# Reshaping an antibody Fv against a HicA family toxin

The target was a bacterial type II toxin-antitoxin system HicA family toxin, or possibly one domain of it: MPLKPLPYREVKRRLEAAGFGEVSQKGSHVKFAKSTDEGTRTAIVPRHREITIGTLGSILRQAGISVEEFEGL

The starting binder was an antibody Fv: VH: QVQLVQSGAEVKKPGASVKVSCKASGYNITDFPTHWVRQAPGQGLEWMGYIVAAEDYTEYNQKFKDRVTMTRDTSTSTVYMELSSLRSEDTAVYYCARESENPVKSHYWGQGTLVTVSS VL: DVVMTQSPLSLPVTLGQPASISCRSSQSLLNNNGSNNLHWFQQRPGQSPRRLIYKVSKRFSGVPDRFSGSGSGTDFTLKISRVEAEDVGVYYCSQSHNWIITFGGGTKVEIK

Modelled complex:
């Protein structure tokens, strides 16, 4: 199932549904983090109207979330 | 397999800059953060910062933030660390390292680049 | 900033004997979920650092079971039950939080 571009607010909503929280911001970039039994995972998300498929793929790999998991959020 | 291959040793004079490269293979550098860590002779490891190549996003150790710049070239699968206004105490081996997607997996380290700063 | 303090700085050991390395953090590393983000690295002479232990006590793949870690909060210990010649090197504790890494000063293990 292919990813599609999404706005920042939708990516934020889905990361939060996965247990991530916003921890800091630097310019247009927001750091999200989740503490897990295996360690802390973080993802850097640009605050853009449209987050490209390539950037979204990187966010999911940083977060440790599969595409299938993300689409169900 | 995942490999990180760094540029060769450099000798610099005080006040100069150095730019160390870290060429990645076996993965897309936009998928994982790359860290830089240095080690002065006879000393411990010192974290310098990291880059998220997908967004050209950087965070630097406060100690270095005014002198360090981390960049990338996704077309050559390469991450760079540039340190300016070099001093003798910047003599060290500089390592790049890739974080794992899963916290329990191994980090991958480059072989290190010796930078010597002397008059 | 979290400060990581190791002791001893130098640890000469006899082959086959145990070794124990201490690491203290200036702040608790205990997360809300009960885990501690404290890790151990090994650097053999002339080599890049390699990971040894993560989250206090969990060994990375390929790390012998003679290595064990323990502790919680601010006090952590790495033990080698019987030191072998290949265990010579410098051992570092580290903490990581939001991809920001702090290392201890290192403990040099050598055979006497």
């Amino acid at each position: 199932m292919p990813l599609k571009p999404l706005p920042y607010r939708e990516v934020k909503r889905r990361l939060e549904a996965a247990g991530f929280g916003e921890v800091s911001q630097k310019g247009s970039h927001v750091k999200f983090a989740k503490s897990t039994d295996e360690g802390t995972r973080t993802a850097i998300v640009p605050r853009h109207r449209e987050i490209t498929i390539g950037t979204l793929g990187s966010i999911l790999r940083q977060a440790g979330i599969s595409v299938e998991e993300f689409e169900g959020l | 397999q995942v490999q990180l291959v760094q540029s060769g040793a450099e000798v610099k004079k005080p006040g100069a800059s150095v730019k160390v490269s870290c060429k990645a293979s076996g993965y897309n550098i936009t998928d994982f953060p790359t860290h830089w860590v240095r080690q002065a002779p006879g000393q411990g490891l010192e974290w310098m910062g990291y880059i998220v190549a997908a967004e050209d996003y950087t965070e630097y150790n406060q100690k270095f933030k005014d002198r360090v710049t981390m960049t990338r070239d996704t077309s050559t699968s390469t991450v760079y660390m540039e340190l300016s206004s070099l001093r003798s105490e910047d003599t060290a081996v500089y390592y790049c390292a890739r974080e794992s997607e899963n916290p329990v997996k191994s980090h991958y380290w480059g072989q290190g680049t010796l930078v010597t700063v002397s008059s | 900033d979290v400060v990581m303090t190791q002791s001893p700085l130098s640890l000469p050991v006899t082959l086959g004997q145990p070794a124990s390395i201490s690491c203290r953090s200036s702040q608790s590393l205990l997360n809300n979920n009960g885990s501690n983000n404290l890790h151990w690295f090994q650097q053999r002479p002339g080599q890049s650092p390699r990971r040894l232990i993560y989250k206090v006590s969990k060994r990375f793949s390929g790390v012998p079971d003679r290595f064990s870690g323990s502790g919680s909060g601010t006090d952590f210990t790495l033990k080698i039950s019987r030191v072998e010649a290949e265990d010579v090197g410098v051992y570092y504790c580290s903490q990581s939080h939001n991809w920001i890494i702090t290392f201890g000063g290192g403990t040099k293990v050598e055979i006497k």

The site combined a strand surface (including K26, H29, K31 and T40 to I44), a loop bearing D37 and E38, and a helical face (T55, S58, R61 and Q62). Binder residues are marked VH or VL, and unmarked residues belong to the target. Numbering is sequential along each chain and follows no antibody scheme.

All structures and binding outcomes here were computed, not measured in a laboratory.

## 1. VH D31W, VL F60L and VL W99L

With D to W at VH position 31, F to L at VL position 60 and W to L at VL position 99, the Fv ended up a stronger predicted binder than the starting design.

In CDR-H1, VH W31 gave up the aspartate's salt bridge with R61 but still lay against that arginine, as aromatic rings often do. In CDR-L3, the smaller VL L99 kept the contact with T42 and also reached T40. VL position 60 made no lasting target contact either way. The gain could not be assigned to any one replacement, and all three passed into the running best.

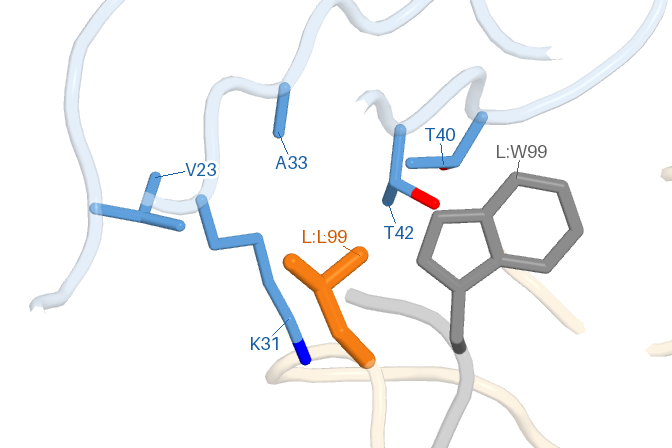
VL W99L near target K31, T40 and T42, with the old binder overlaid on the new pose, the old side chain gray, the new one orange and target residues blue. Each close-up shows one of several predicted models, with close polar atoms joined by dashes; the text goes by what most predictions agree on, which may be fewer bonds.

## 2. VH Y57S

The predicted consequence of Y to S at VH position 57 was greatly weakened binding.

This CDR-H2 tyrosine had rested against K26, H29 and I44, a surface suited to a broad ring. Serine was probably too small to cover it, although the mutant yielded no reliable bound structure to inspect. Tyrosine stayed.

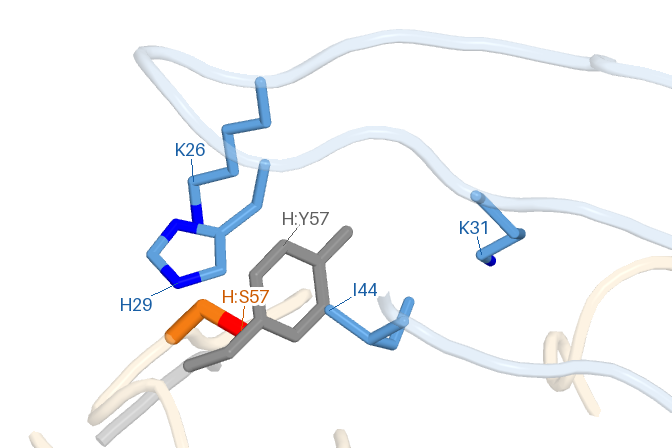
VH Y57S overlaid on the earlier pose, beside target K26, H29 and I44.

## 3. VH Y50V and VH E59T

Checked in silico, Y to V at VH position 50 with E to T at VH position 59 looked like a major downgrade.

Within CDR-H2, VH Y50 had only grazed K31 and I44, whereas VH E59 had formed a salt bridge with K31. Losing that charge pair was a plausible cause, but the mutant could not be placed with confidence and neither replacement was tested alone. Both were dropped.

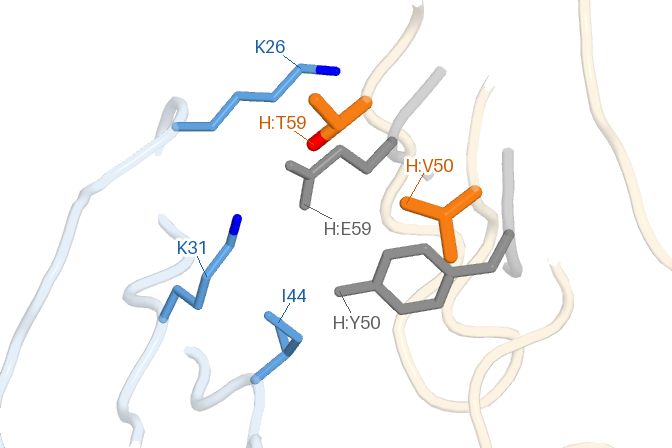
VH E59T and VH Y50V near target K26, K31 and I44.

## 4. VH Y57P, VH E59R and VL N31H

Adding Y to P at VH position 57, E to R at VH position 59 and N to H at VL position 31 was expected to make binding much weaker.

Proline removed the ring that had covered K26, H29 and I44, and arginine put a positive charge where glutamate had paired with K31. VL N31, in CDR-L1, had hydrogen-bonded to target S35. With no dependable pose, the contributions could not be separated, though the result agreed with the earlier losses at these VH positions. None was kept.

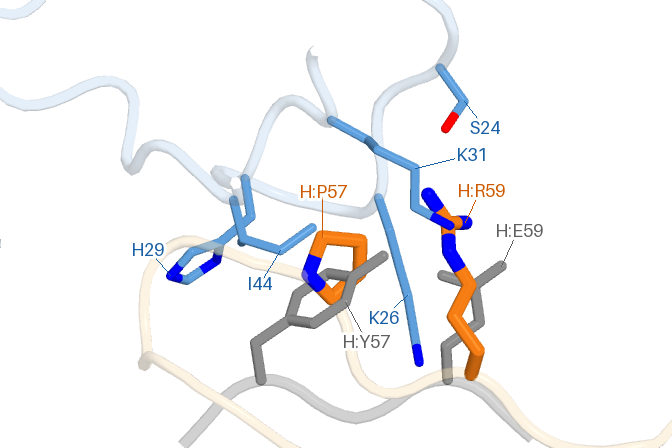
VH Y57P and VH E59R overlaid on the earlier pose, near target K26, H29, K31 and I44.

## 5. VH Y50Q, VH P103V and VL N31S

Swapping in Y to Q at VH position 50, P to V at VH position 103 and N to S at VL position 31 gave a weaker binder in the model.

VH Q50 lost the tyrosine's faint contacts with K31 and I44. In CDR-H3, proline had touched E38 and R41, but valine reached only E38. VL S31 merely brushed target S35, where asparagine had hydrogen-bonded, and the bond from VL N37 to T40 also disappeared. These small losses may have added up. The running best stood.

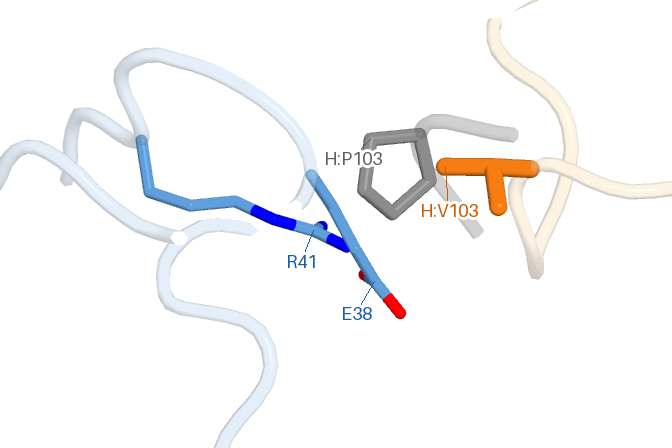
VH P103V beside target E38 and R41.

## 6. VH E55G

The computed consequence of E to G at VH position 55 was sharply weakened binding.

This CDR-H2 glutamate had hydrogen-bonded to H29 and T55 while lying against them and P46, linking the strand surface to the helix. Glycine offered no side chain for either job and may also have loosened the loop. The mutant's placement remained uncertain, and glutamate was retained.

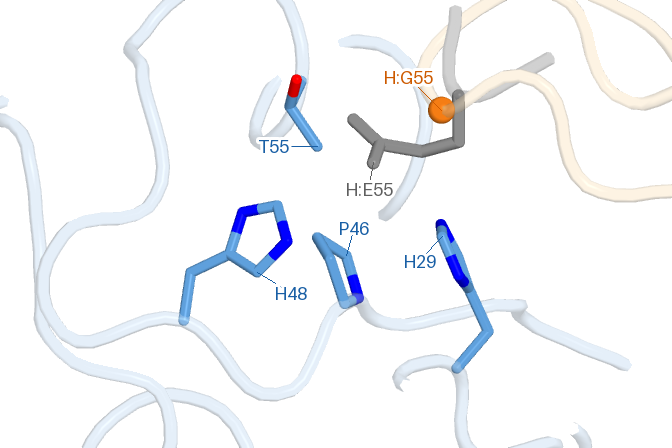
VH E55G near target H29, P46, H48 and T55.

## 7. VH P103M

In silico, P to M at VH position 103 looked like a wash.

Methionine only skimmed E38 and lost proline's contact with R41, while VL N98 gained a contact with V23. Either that compensated or the proline's contacts mattered little. This suggested that losing the R41 contact did not by itself explain mutant 5. Proline remained in the running best.

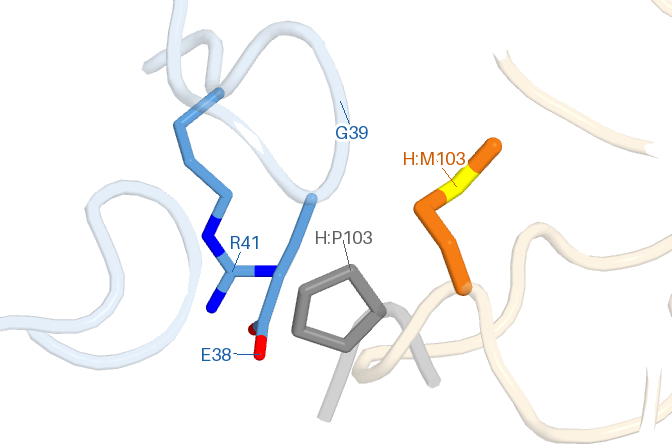
VH P103M near target E38, G39 and R41.

## 8. VH F32L and VL N37D

Adding F to L at VH position 32 and N to D at VL position 37 was predicted to make binding tighter.

In CDR-H1, phenylalanine had leaned on R61, whereas leucine only lightly touched R61 and Q62. In CDR-L1, VL D37 preserved asparagine's hydrogen bond to T40. A carboxylate can be a stronger acceptor than an amide, which may have helped, but the contacts did not clearly explain the gain. Both replacements joined the running best.

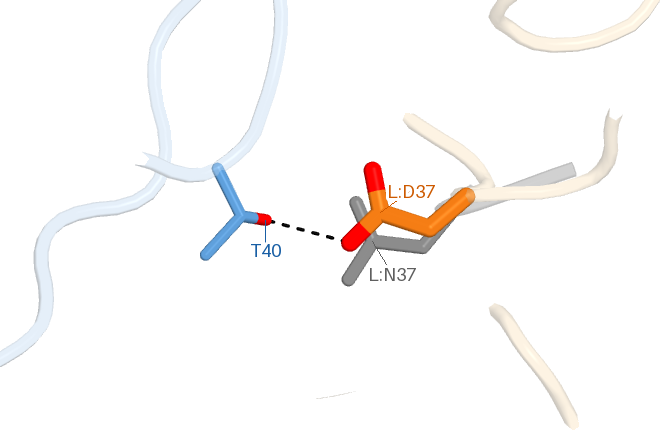
VL N37D beside target T40.

## 9. VH N28T

With N to T swapped in at VH position 28, the mutant ended up a weaker predicted binder.

Neither residue held a steady target contact from this CDR-H1 position. However, VH T30 lost its backbone hydrogen bond to S58, and VH E55 shifted its packing from H29 and P46 to I44. New contacts from VH T58 to K26 and VH V104 to E38 apparently did not compensate. The effect seemed indirect, perhaps through loop shape, and asparagine stayed.

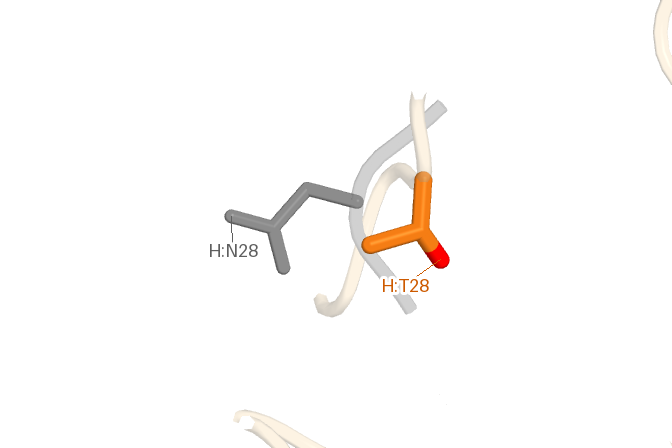
VH N28T, with the old binder overlaid on the new pose and no target residue near enough to draw.

## 10. VL L30V

The modelled consequence of L to V at VL position 30 was strengthened binding.

This CDR-L1 position also had no persistent contact before or after. Elsewhere, VL D37 gained a hydrogen bond to the T40 backbone, VL K55 settled against target D37, and VH L32 against R61, although VH Y50 lost a hydrogen bond to K31. The shorter side chain may have let the loop seat differently. Valine was carried forward.

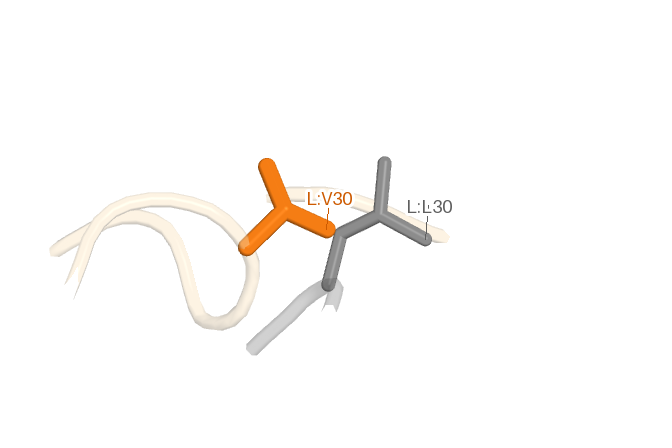
VL L30V, with no target residue within drawing range.

## 11. VH E55M

Checked computationally, E to M at VH position 55 looked like a downgrade.

Methionine still lay against H29 and P46 and now reached I44, but it lost the hydrogen bonding to H29 and T55 and the packing against T55. Read alongside the larger predicted loss with glycine, this suggested that both bulk and a polar tip mattered here. Glutamate supplied both and was kept.

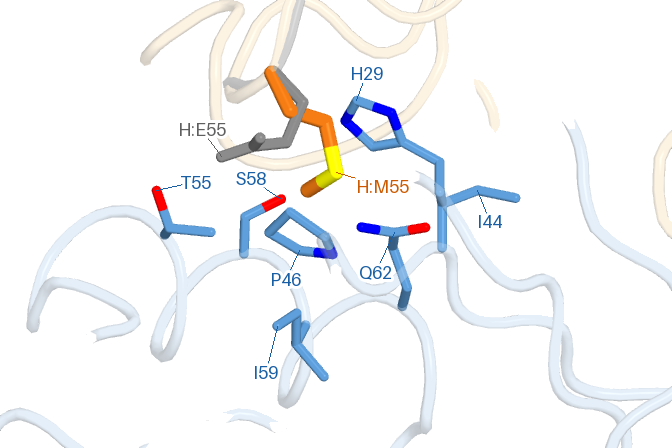
VH E55M among target H29, I44, P46 and T55.

## 12. VH T58I

Adding T to I at VH position 58 was expected to make binding weaker.

The CDR-H2 backbone hydrogen bond to K26 survived, and VH Y50 even regained its bond to K31, so the contacts did not account for the result. Threonine was retained.

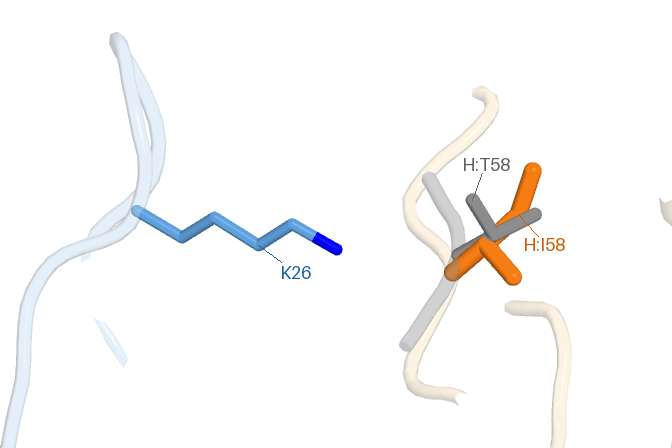
VH T58I beside target K26.

## 13. VH T30N, VH W31D and VH L32Q

Swapping in T to N at VH position 30, W to D at VH position 31 and L to Q at VH position 32 left the binder weaker in the prediction.

VH N30 kept the backbone bond to S58 and VH D31 restored the salt bridge with R61, but VH Q32 scarcely reached that arginine. VH E55 lost its hold on T55, and VL D37 its bond to the T40 backbone, while VH Y50 bonded to K31 and VL N33 touched target S35. As in mutant 1, the comparison favored the design with nonpolar bulk beside R61, though neither isolated that effect. All three replacements were discarded.

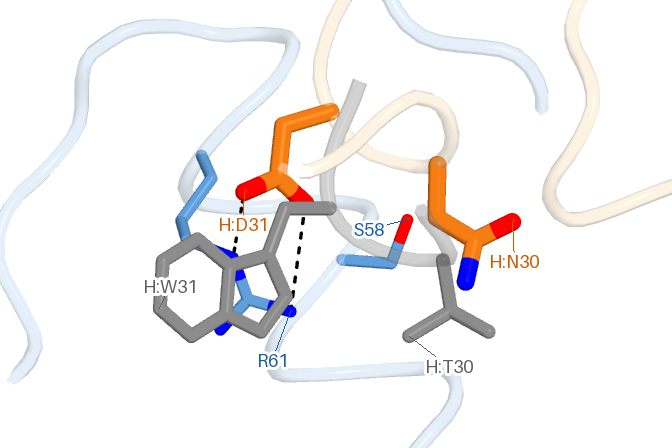
VH W31D and VH T30N near target S58 and R61.

## 14. VH V104A

The predicted consequence of V to A at VH position 104 was stronger binding.

In CDR-H3, valine had pressed against E38, whereas alanine made no sustained target contact. Withdrawing a greasy group from beside a carboxylate may have left that charge better hydrated, but no new contact explained the gain. Alanine entered the running best.

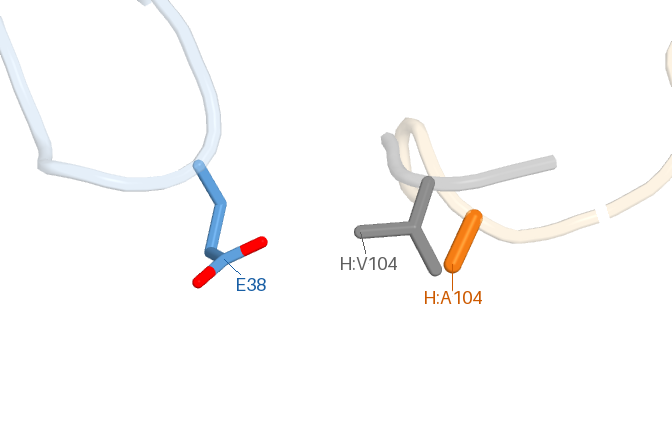
VH V104A near target E38.

## 15. VL K55D and VL L99R

In silico, K to D at VL position 55 together with L to R at VL position 99 looked like a severe downgrade.

In CDR-L2, VL K55 had hydrogen-bonded to the backbone of target T36 and D37 and lain along D37, E38 and G39. Aspartate could not donate those bonds and brought negative charge to an acidic loop. Arginine introduced a charge where leucine had nestled against T42 and I44. Either could have been responsible, and no trustworthy pose emerged. Neither was adopted.

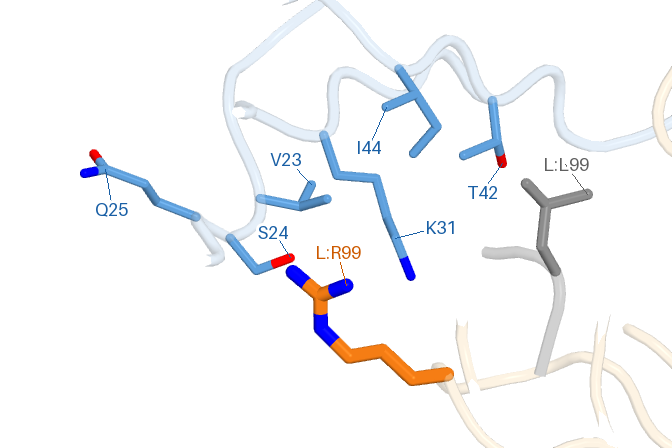
VL L99R overlaid on the earlier pose, near target K31, T42 and I44.

## The final design

The best design overall was mutant 14: VH: QVQLVQSGAEVKKPGASVKVSCKASGYNITWLPTHWVRQAPGQGLEWMGYIVAAEDYTEYNQKFKDRVTMTRDTSTSTVYMELSSLRSEDTAVYYCARESENPAKSHYWGQGTLVTVSS VL: DVVMTQSPLSLPVTLGQPASISCRSSQSLVNNNGSNDLHWFQQRPGQSPRRLIYKVSKRLSGVPDRFSGSGSGTDFTLKISRVEAEDVGVYYCSQSHNLIITFGGGTKVEIK

It carried VH D31W, F32L and V104A, plus VL L30V, N37D, F60L and W99L. It was predicted to bind far better than the starting Fv, with a confidently modelled interface.

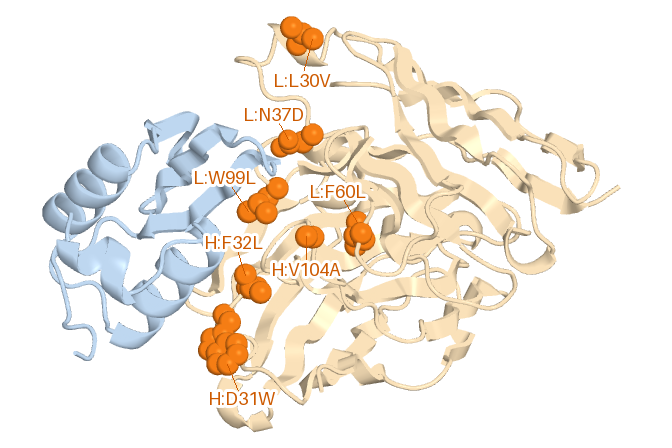
The whole final complex, with the target pale blue, the binder pale orange and side chains differing from the start as orange spheres.

## What this target wants from a binder

The clearest evidence came from CDR-H2. The predictions favored a broad aromatic ring at VH Y57, over K26, H29 and I44, and a long hydrogen-bond acceptor at VH E55, between H29 and T55. Shrinking either was very costly in the model.

Grouped replacements gave more tentative support for an acid at VH E59 facing K31, nonpolar bulk at VH W31 and VH L32 beside R61, an acceptor at VL D37 for T40, a positive donor at VL K55 for the acidic loop, and a nonpolar side chain at VL L99 against T42 and I44.

Single replacements favored a small VH A104 near E38, threonine at VH position 58, and VH N28 and VL V30 outside the direct interface. Overall, the predictions argued against trimming the CDR-H2 anchors, setting like charges against K31 or the acidic loop, and assuming that an extra contact would mean tighter binding.